Researcher: A histidine sits among the helical residues of this site, near a tyrosine and an arginine. It belongs to a bacterial DUF3144 domain-containing protein, and the binder is a 93-residue minibinder.

The target sequence, possibly a single domain: MNPQNESQSQSQSTNDPQHHVRHIQHMLDEVLNHCRSDSVKVSEPKAQALFETTAEVLLGLRTAYEHYATRAESAMTPQKQQQR

The starting binder: SDEEIEEIVEEALEAAKEVIKILVEQGVLDEELARAFADGFADGVVDRLRRRRKRRGGDPDDPEFQKKLKKVKKRIKKTLVEYWKALKAAREQ

Folding the sequences together gives this model.
């Protein structure tokens, strides 16, 4: 069971951005948490800073993806805001 | 120390600016996405500073420290949004 194959089998031409955004957000969460875990396993300050800064950048990207997903849902119902 | 926190924030900001620059060059980062990125990134830096204080034996819930974190978050968000605006203005020229 290859994650690449699962992504391909779920797409019927890969034209649903919401599906891909949610998948990418999950992957970003995994890498972000890994970076934070690794930052406390090393003692070199430059490596610690690299790992922590990477996690911070990834959280920024994840937040942008979430905003995109929310904005796309609002575009389908522009005046009836989907709360929550 | 306050000086160490400033160094952490400045180095983190350098990396975030490079990411914003790339995304703007690719045409995928409008103002709302830039603000969302800046908010999530700032939350990440605040989380690092809280974890760092706890590891150093401090109280991350100390009121004066919390006040400092709010200022750090506001500064990061403002800096990155202003950077995004400067990049967009340059591209329109």
């Amino acid at each position: 069971m290859n994650p690449q194959n699962e992504s391909q089998s779920q797409s019927q031409s890969t034209n649903d951005p919401q599906h891909h955004v949610r998948h990418i957000q999950h992957m970003l969460d995994e890498v972000l948490n890994h970076c934070r875990s690794d930052s406390v396993k090393v003692s070199e300050p430059k490596a610690q800073a690299l790992f922590e800064t990477t996690a911070e950048v990834l959280l920024g990207l994840r937040t942008a993806y979430e905003h995109y997903a929310t904005r796309a849902e609002s575009a389908m119902t522009p005046q009836k805001q989907q709360q929550r | 120390s306050d000086e160490e926190i400033e160094e952490i924030v400045e180095e983190a900001l350098e990396a975030a600016k490079e990411v914003i620059k790339i995304l703007v060059e690719q045409g995928v980062l409008d103002e709302e996405l830039a603000r969302a990125f800046a908010d999530g990134f700032a939350d990440g830096v605040v989380d690092r500073l809280r974890r760092r204080r706890k590891r150093r034996g401090g109280d991350p819930d100390d009121p004066e420290f919390q006040k400092k974190l709010k200022k750090v978050k506001k500064r990061i968000k403002k800096t990155l949004v202003e950077y995004w605006k400067a990049l967009k203005a340059a591209r329109e020229q």

How do they meet?

Modeller: All the structures and binding effects discussed here are computed predictions, not measurements. The histidine is target His67, and binder helix 2 runs past it, over Gly60 and Val57, to a charged patch formed by target Glu56, Glu52 and Arg36.

Researcher: Binder Leu33, in helix 2, rests against target Ala64, His67 and Tyr68. Say we engineered Leu33Val into the binder. Gain, loss, or no real change in binding?

Modeller: No real change is predicted, so the start remains the running best. Valine only grazes Ala64 and His67, which suggests this design tolerates a somewhat shorter hydrophobic side chain.

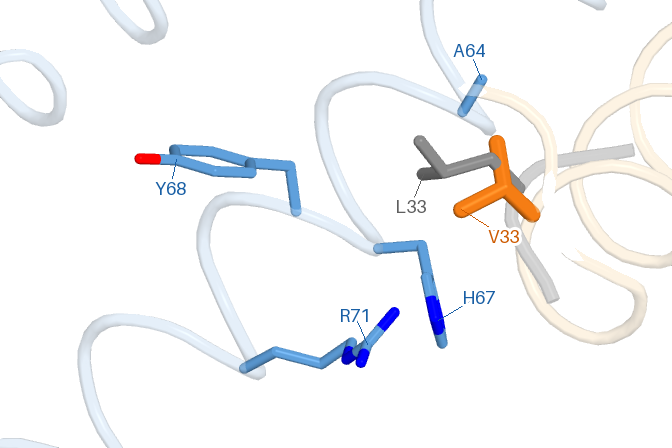
Leu33Val, with the old side chain gray, the new one orange, and target Ala64, His67, Tyr68 and Arg71 blue. In every panel, a dashed line is a polar contact in that particular model; the text follows the consensus of the predictions, so the two can differ.

Researcher: Along binder helix 2, Ala36 touches target Thr63 and His67, Phe37 covers Gly60 and Leu61, Phe41 covers Glu56 and Val57, and Arg51 pairs with Glu52 beside Arg36. Is the binder improved by Ala36Gln, Phe37Leu, Phe41Ile and Arg51Lys?

Modeller: It appears not; predicted binding worsens. The design has no reliable placement, so its contacts are unknown. Losing both aromatic rings may be costly, but no swap is isolated.

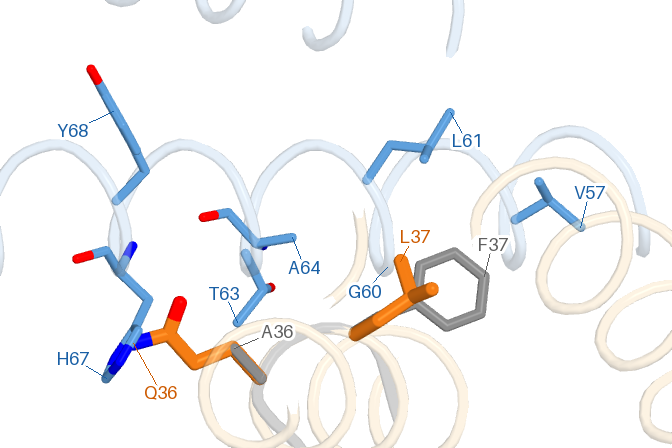
Phe37Leu and Ala36Gln laid onto the earlier pose, near target Gly60, Leu61, Thr63 and His67.

Researcher: Binder Asp30, in a loop, forms a salt bridge with target Arg71. In helix 2, Glu32 hydrogen-bonds to target His67, Gly40 skims Leu59, Gly60 and Thr63, and Phe41 covers Glu56 and Val57. Verdict on Asp30Glu, Glu32Ser, Gly40Leu and Phe41Leu?

Modeller: Detrimental, by prediction, and the bound arrangement is uncertain. Leucine might crowd the surface that glycine approached closely, though the other swaps could contribute.

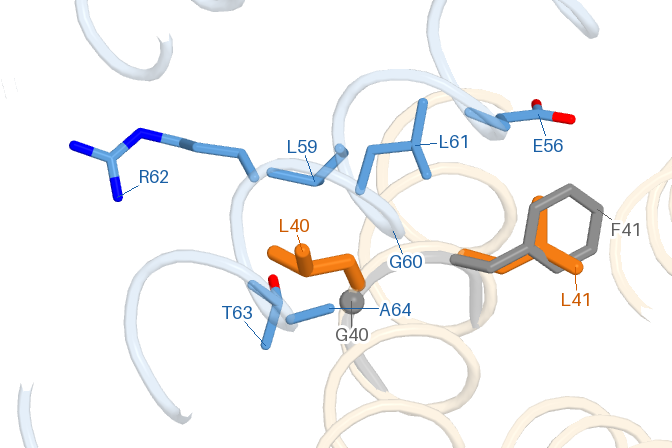
Phe41Leu and Gly40Leu laid onto the earlier pose, near target Glu56, Leu59, Gly60 and Thr63.

Researcher: Binder Glu32 and Ala36 both touch target His67. Say whether Glu32Pro with Ala36Ile raises binding.

Modeller: It doesn't; it lowers predicted binding, and no dependable complex emerges. Proline cannot make glutamate's side-chain hydrogen bond, and isoleucine may be too bulky beside the histidine.

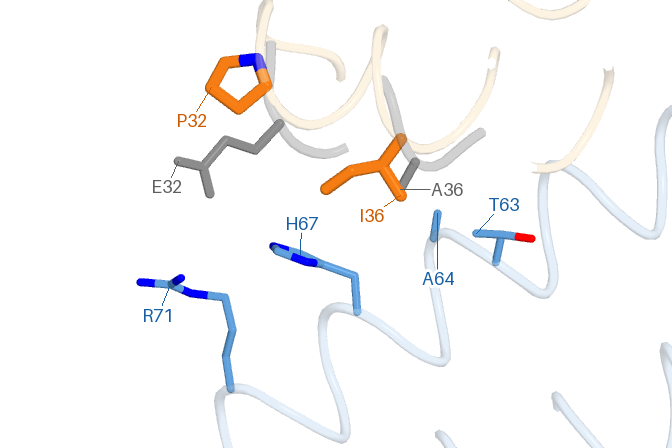
Ala36Ile and Glu32Pro beside target Thr63, Ala64, His67 and Arg71.

Researcher: Binder Asp30 pairs with target Arg71, and Asp47, in helix 2, with Arg36. Between them, binder Gly40 skims target Gly60 and Phe41 covers Val57. Say we introduced Asp30Ala, Gly40Ile, Phe41Lys and Asp47Leu. Gain, loss, or no real change?

Modeller: A predicted loss, with no trustworthy pose. Removing the acids, enlarging the glycine and putting a charge over valine are all plausible causes.

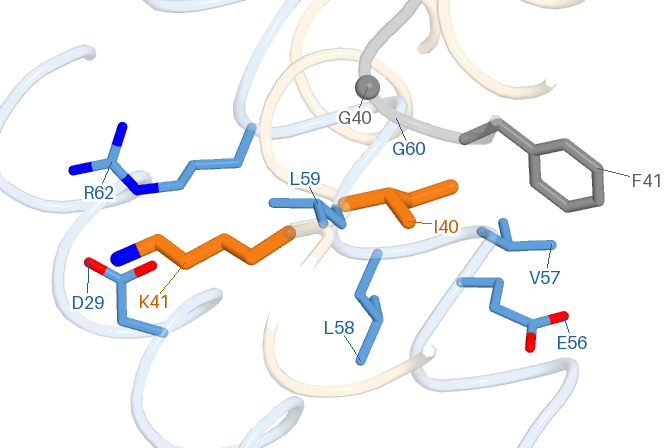
Phe41Lys and Gly40Ile laid onto the earlier pose, near target Glu56, Val57, Leu59 and Gly60.

Researcher: Binder Glu32 lies against target His67 and hydrogen-bonds to it. Is the binder improved by Glu32Gln alone?

Modeller: It appears not; computed binding is about the same. Glutamine still touches His67 but hydrogen-bonds to target Arg71, so the negative charge seems dispensable.

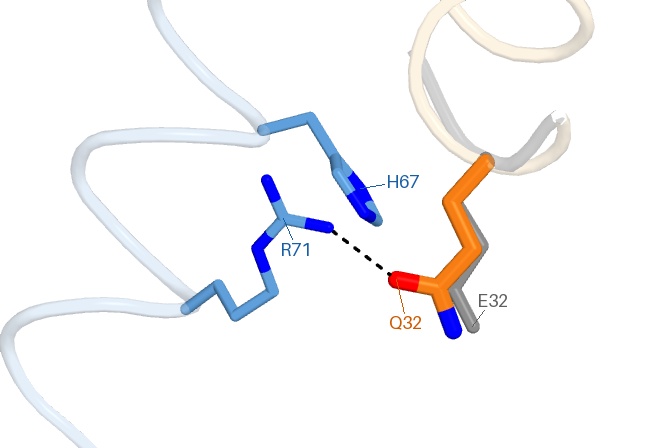
Glu32Gln beside target His67 and Arg71.

Researcher: Binder Ala36 sits against target Thr63 and His67. Verdict on Ala36Ser?

Modeller: Neutral in the prediction, and the start is still the running best. Serine keeps those contacts and adds a hydrogen bond to His67, which may only repay the cost of taking its hydroxyl out of water.

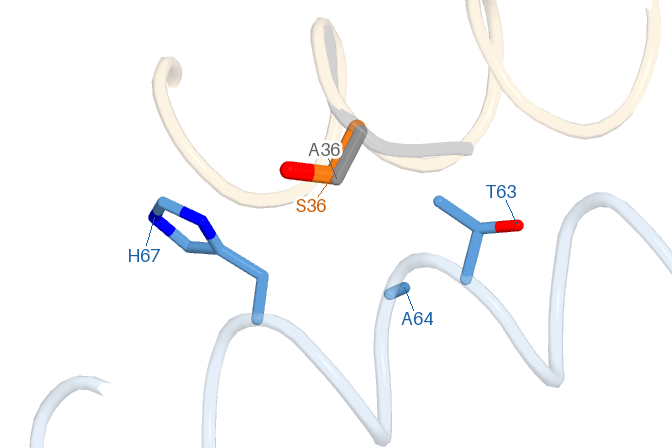
Ala36Ser beside target Thr63, Ala64 and His67.

Researcher: Take binder Glu32 and Ala36 together again, both against target His67. Say whether Glu32Asp with Ala36Gly raises binding.

Modeller: It does, by a large predicted margin, and both swaps enter the running best. Asp32 keeps the His67 contacts, adds a backbone hydrogen bond to it and forms a salt bridge with target Arg71. Gly36 just brushes the surface, while binder Phe37 gains contact with target Val57. Smaller residues may let the helix settle closer, though neither swap can take sole credit.

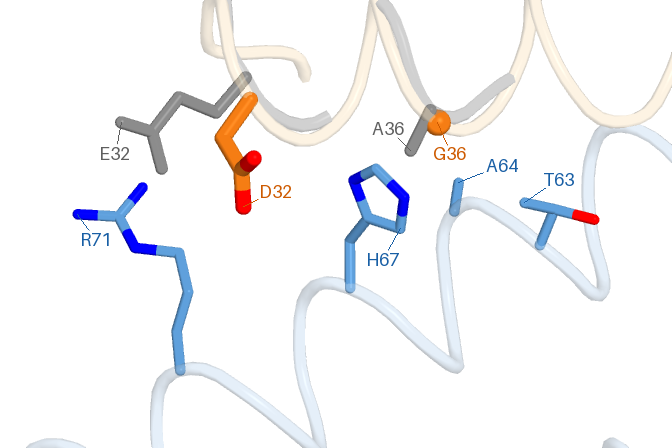
Glu32Asp and Ala36Gly beside target Thr63, Ala64, His67 and Arg71.

Researcher: Binder Arg55, far along helix 2, grazes target Val40. Say we made Arg55His. Gain, loss, or no real change?

Modeller: No real change in modelled binding, so the swap is not kept. Histidine makes no lasting contact, and the arginine's light touch probably contributed little.

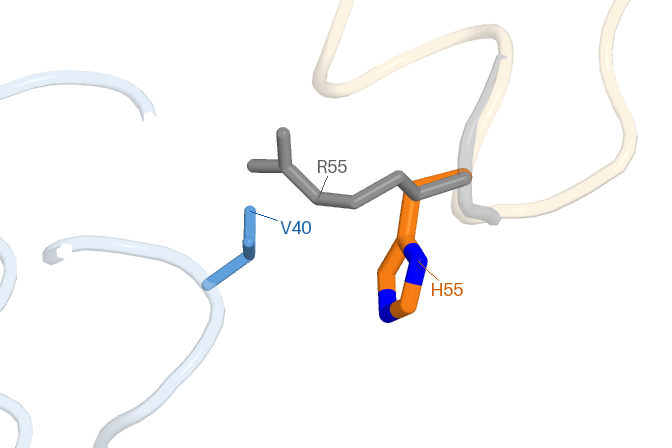
Arg55His near target Val40.

Researcher: Binder Leu33 now rests on target Ala64 and Tyr68. Is the binder improved by Leu33Ala?

Modeller: It appears not; predicted binding worsens. Alanine scarcely reaches Ala64, and binder Asp32 loses a hydrogen bond to target His67. Valine was tolerated in the starting design, so this position probably needs some hydrophobic bulk, though not necessarily leucine.

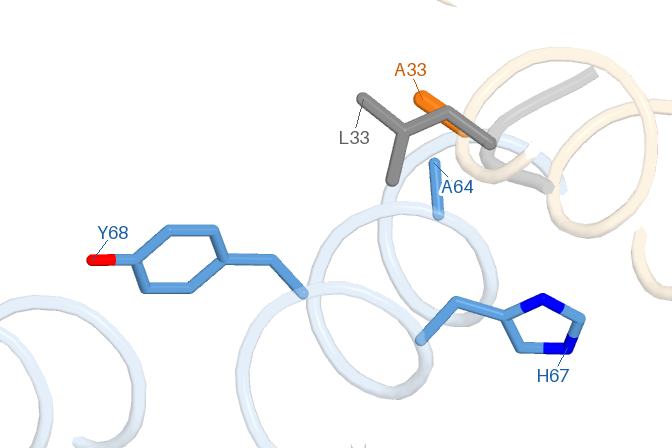
Leu33Ala beside target Ala64, His67 and Tyr68.

Researcher: Binder Gln26, in helix 1, has no persistent contact with the target. Verdict on Gln26Glu?

Modeller: Beneficial, by prediction, and it joins the running best. Glutamate has no stable target partner either, so the contacts don't explain the gain.

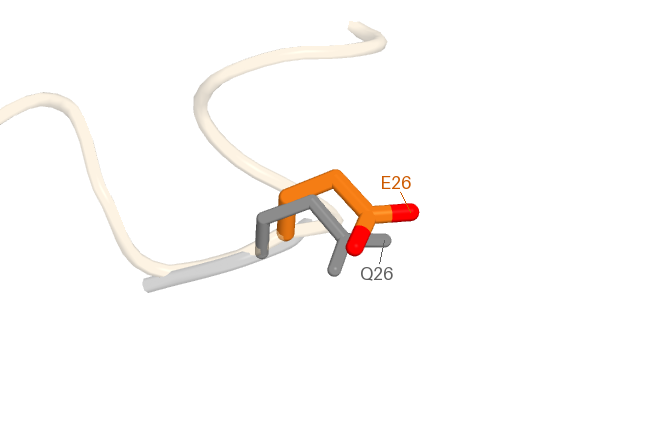
Gln26Glu, with no target residue close enough to be drawn.

Researcher: Binder Asp32 hydrogen-bonds to target His67, and Gly36 brushes the nearby surface. Binder Glu10 in helix 1 and Arg50 in helix 2 lack regular target contacts. Say whether Glu10Lys, Asp32Glu, Gly36Ala and Arg50Lys raise binding.

Modeller: They don't; they lower predicted binding sharply. Glu32 lacks the backbone hydrogen bond to His67, and Ala36 again presses against target Thr63 and His67. Glu32 pairs with target Arg71 and binder Arg48 gains contacts with target Thr53 and Glu56, apparently without compensating. Undoing the earlier pair of swaps is the likely cause, although the charge reversal at position 10 could contribute.

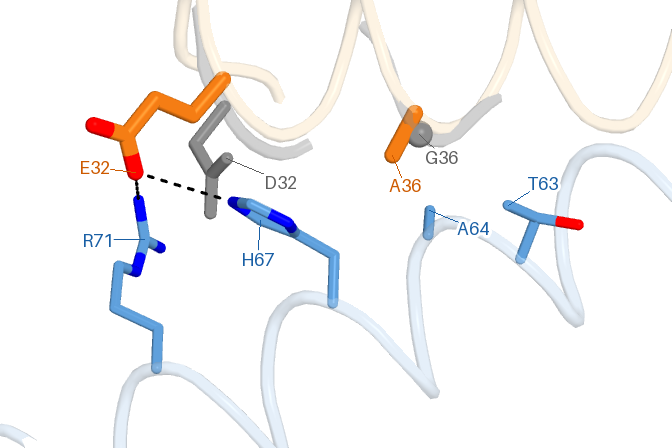
Asp32Glu and Gly36Ala beside target Thr63, Ala64, His67 and Arg71.

Researcher: Binder Ala12, in helix 1, grazes target Glu56, and Asp32 bonds to His67. Binder Gly44, in helix 2, skims target Arg36, Glu56 and Leu59, while Trp84 in helix 3 makes no lasting contact. Say we engineered Ala12Ser, Asp32Phe, Gly44Glu and Trp84Phe. Gain, loss, or no real change?

Modeller: A predicted gain, and all four enter the running best. Ser12 hydrogen-bonds to target Glu56. Phe32 keeps the backbone bond to His67 and lies against His67 and Arg71. Glu44 forms a salt bridge with target Arg36 and rests along Ala55, Glu56 and Leu59. Phe84 has no consistent target partner.

Elsewhere, binder Gly36 gains a backbone hydrogen bond to His67, and binder Arg48 and Arg55 pair with target Glu52. Binder Leu33 loses its packing against target Ala64, while Asp47's salt bridge and Arg51's packing with target Arg36 disappear. Better pairing across the charged patch may explain the gain, but the swaps cannot be separated.

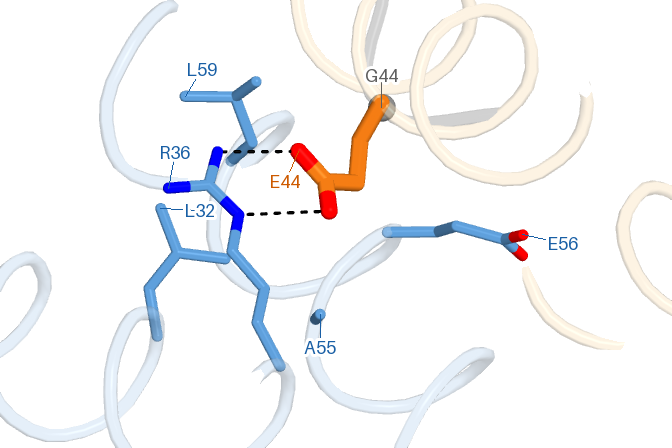
Gly44Glu among target Leu32, Arg36, Ala55, Glu56 and Leu59.

Researcher: Binder Ser12 bonds to target Glu56, and binder Arg35, in helix 2, lightly touches His67. Is the binder improved by Ser12Ala with Arg35Asn?

Modeller: It appears not; computed binding worsens greatly. Ala12 loses the hydrogen bond, Asn35 still only grazes His67, and binder Arg55 loses its salt bridge with target Glu52. That points toward the serine hydroxyl being useful, without clearing Arg35Asn.

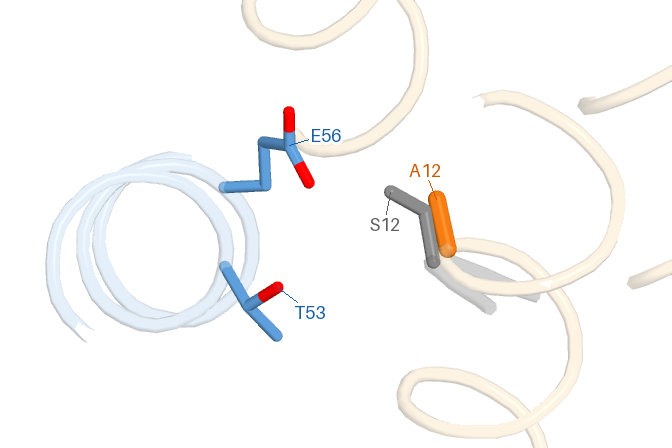
Ser12Ala beside target Thr53 and Glu56.

Researcher: Binder Phe37 covers target Gly60 and Leu61, and Arg48, also in helix 2, forms salt bridges with target Glu52 and Glu56. Verdict on Phe37Ile with Arg48Phe?

Modeller: Strongly detrimental in the prediction, with no reliable pose. Phenylalanine cannot replace a positive charge between acids, and isoleucine may fit less well over glycine than a flat ring.

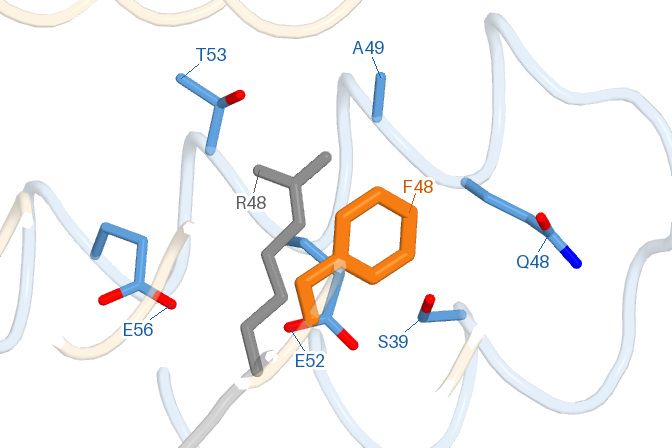
Arg48Phe near target Ala49, Glu52, Thr53 and Glu56.

Researcher: Binder Phe37 and Phe41 together cover target Glu56, Val57, Gly60 and Leu61. Say whether Phe37Leu with Phe41Val raises binding.

Modeller: It doesn't; expected binding falls steeply. Leu37 retains Gly60 but loses Leu61, and Val41 only skims Glu56 and Gly60. Both remain hydrophobic, so the size and shape of one or both rings probably matter.

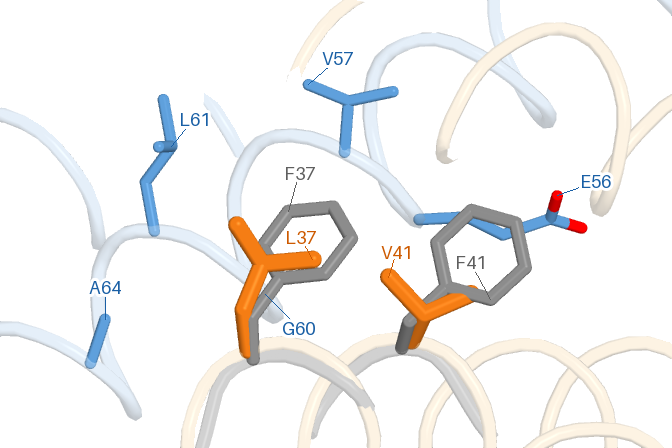
Phe37Leu and Phe41Val beside target Glu56, Val57, Gly60 and Leu61.

Researcher: Binder Arg35 grazes target His67, and Gly36 makes a backbone bond to it. Binder Phe37 and Gly40 lie over target Gly60 and its neighbours. Say we introduced Arg35Tyr, Gly36Ser, Phe37Pro and Gly40Glu. Gain, loss, or no real change?

Modeller: A large predicted loss, and the binder cannot be placed with confidence. Proline may disrupt helix 2, while glutamate brings bulk and charge where there seems to be little room.

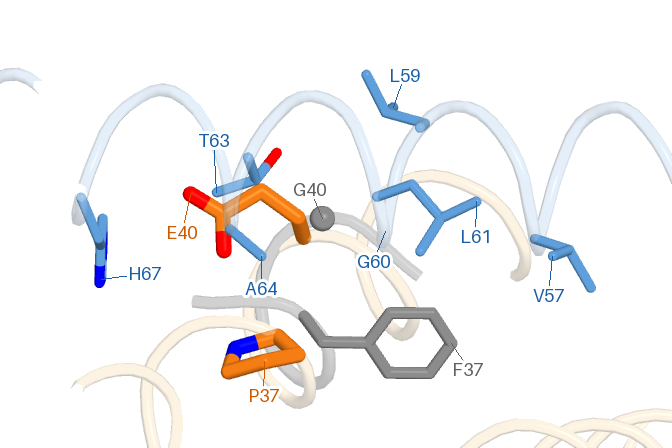
Phe37Pro and Gly40Glu laid onto the earlier pose, near target Leu59, Gly60, Leu61 and Thr63.

Researcher: Binder Leu33 touches target His67 and Tyr68, Gly36 bonds to His67, Phe37 covers Gly60 and Leu61, and Val45, further along helix 2, meets Glu56. Is the binder improved by Leu33Met, Gly36Ala, Phe37Tyr and Val45Ile?

Modeller: It appears not; predicted binding is far worse, with no dependable contacts to inspect. These swaps look conservative, but each adds length or bulk, which may overfill a close fit.

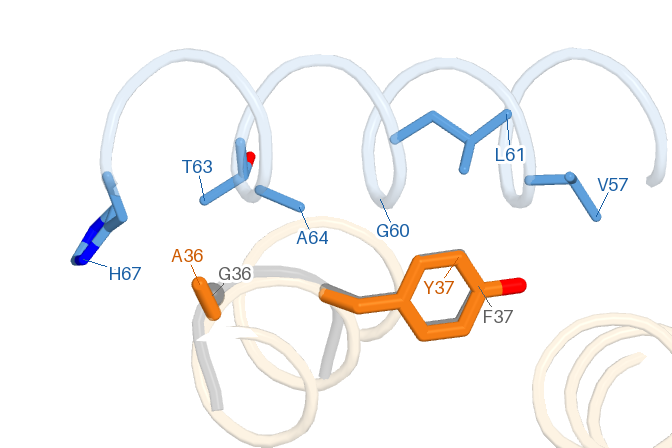
Phe37Tyr and Gly36Ala beside target Gly60, Leu61, Thr63 and His67.

Researcher: Which design is best overall?

Modeller: The one carrying Ala12Ser, Gln26Glu, Glu32Phe, Ala36Gly, Gly44Glu and Trp84Phe. It is predicted to bind far better than the start, and its interface is modelled with confidence.

Its sequence: SDEEIEEIVEESLEAAKEVIKILVEEGVLDEFLARGFADGFADEVVDRLRRRRKRRGGDPDDPEFQKKLKKVKKRIKKTLVEYFKALKAAREQ

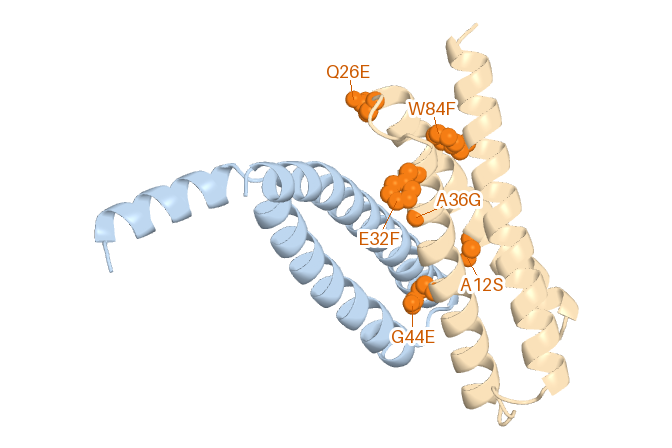
The whole final complex, with the target pale blue, the binder pale orange, and side chains that differ from the start as orange spheres.

Researcher: What does this target want from a binder?

Modeller: The predictions favor a closely fitting helix with large and tiny residues in particular places. Around target His67, they favor glycine at binder position 36 and hydrophobic bulk at 33. Aspartate and phenylalanine both appear at 32 in improved designs, sharing a backbone hydrogen bond to His67, while binder Asp30 pairs with target Arg71. In the middle, they favor binder Phe37 and Phe41 over target Val57, Gly60 and Leu61, supported by binder Val19 and Val45.

At the charged patch, the favored binder offers Glu44 to target Arg36, Arg48 to Glu52 and Glu56, Arg55 to Glu52, and the Ser12 hydroxyl to Glu56. Binder Glu26 is also favored, for no evident structural reason.

The predictions argue against alanine at binder position 33, enlarging Gly36 or Gly40, replacing the central phenylalanines, putting proline in helix 2, or removing Arg48's charge. Only the first of those warnings rests on a single swap; the others are inferred from combinations.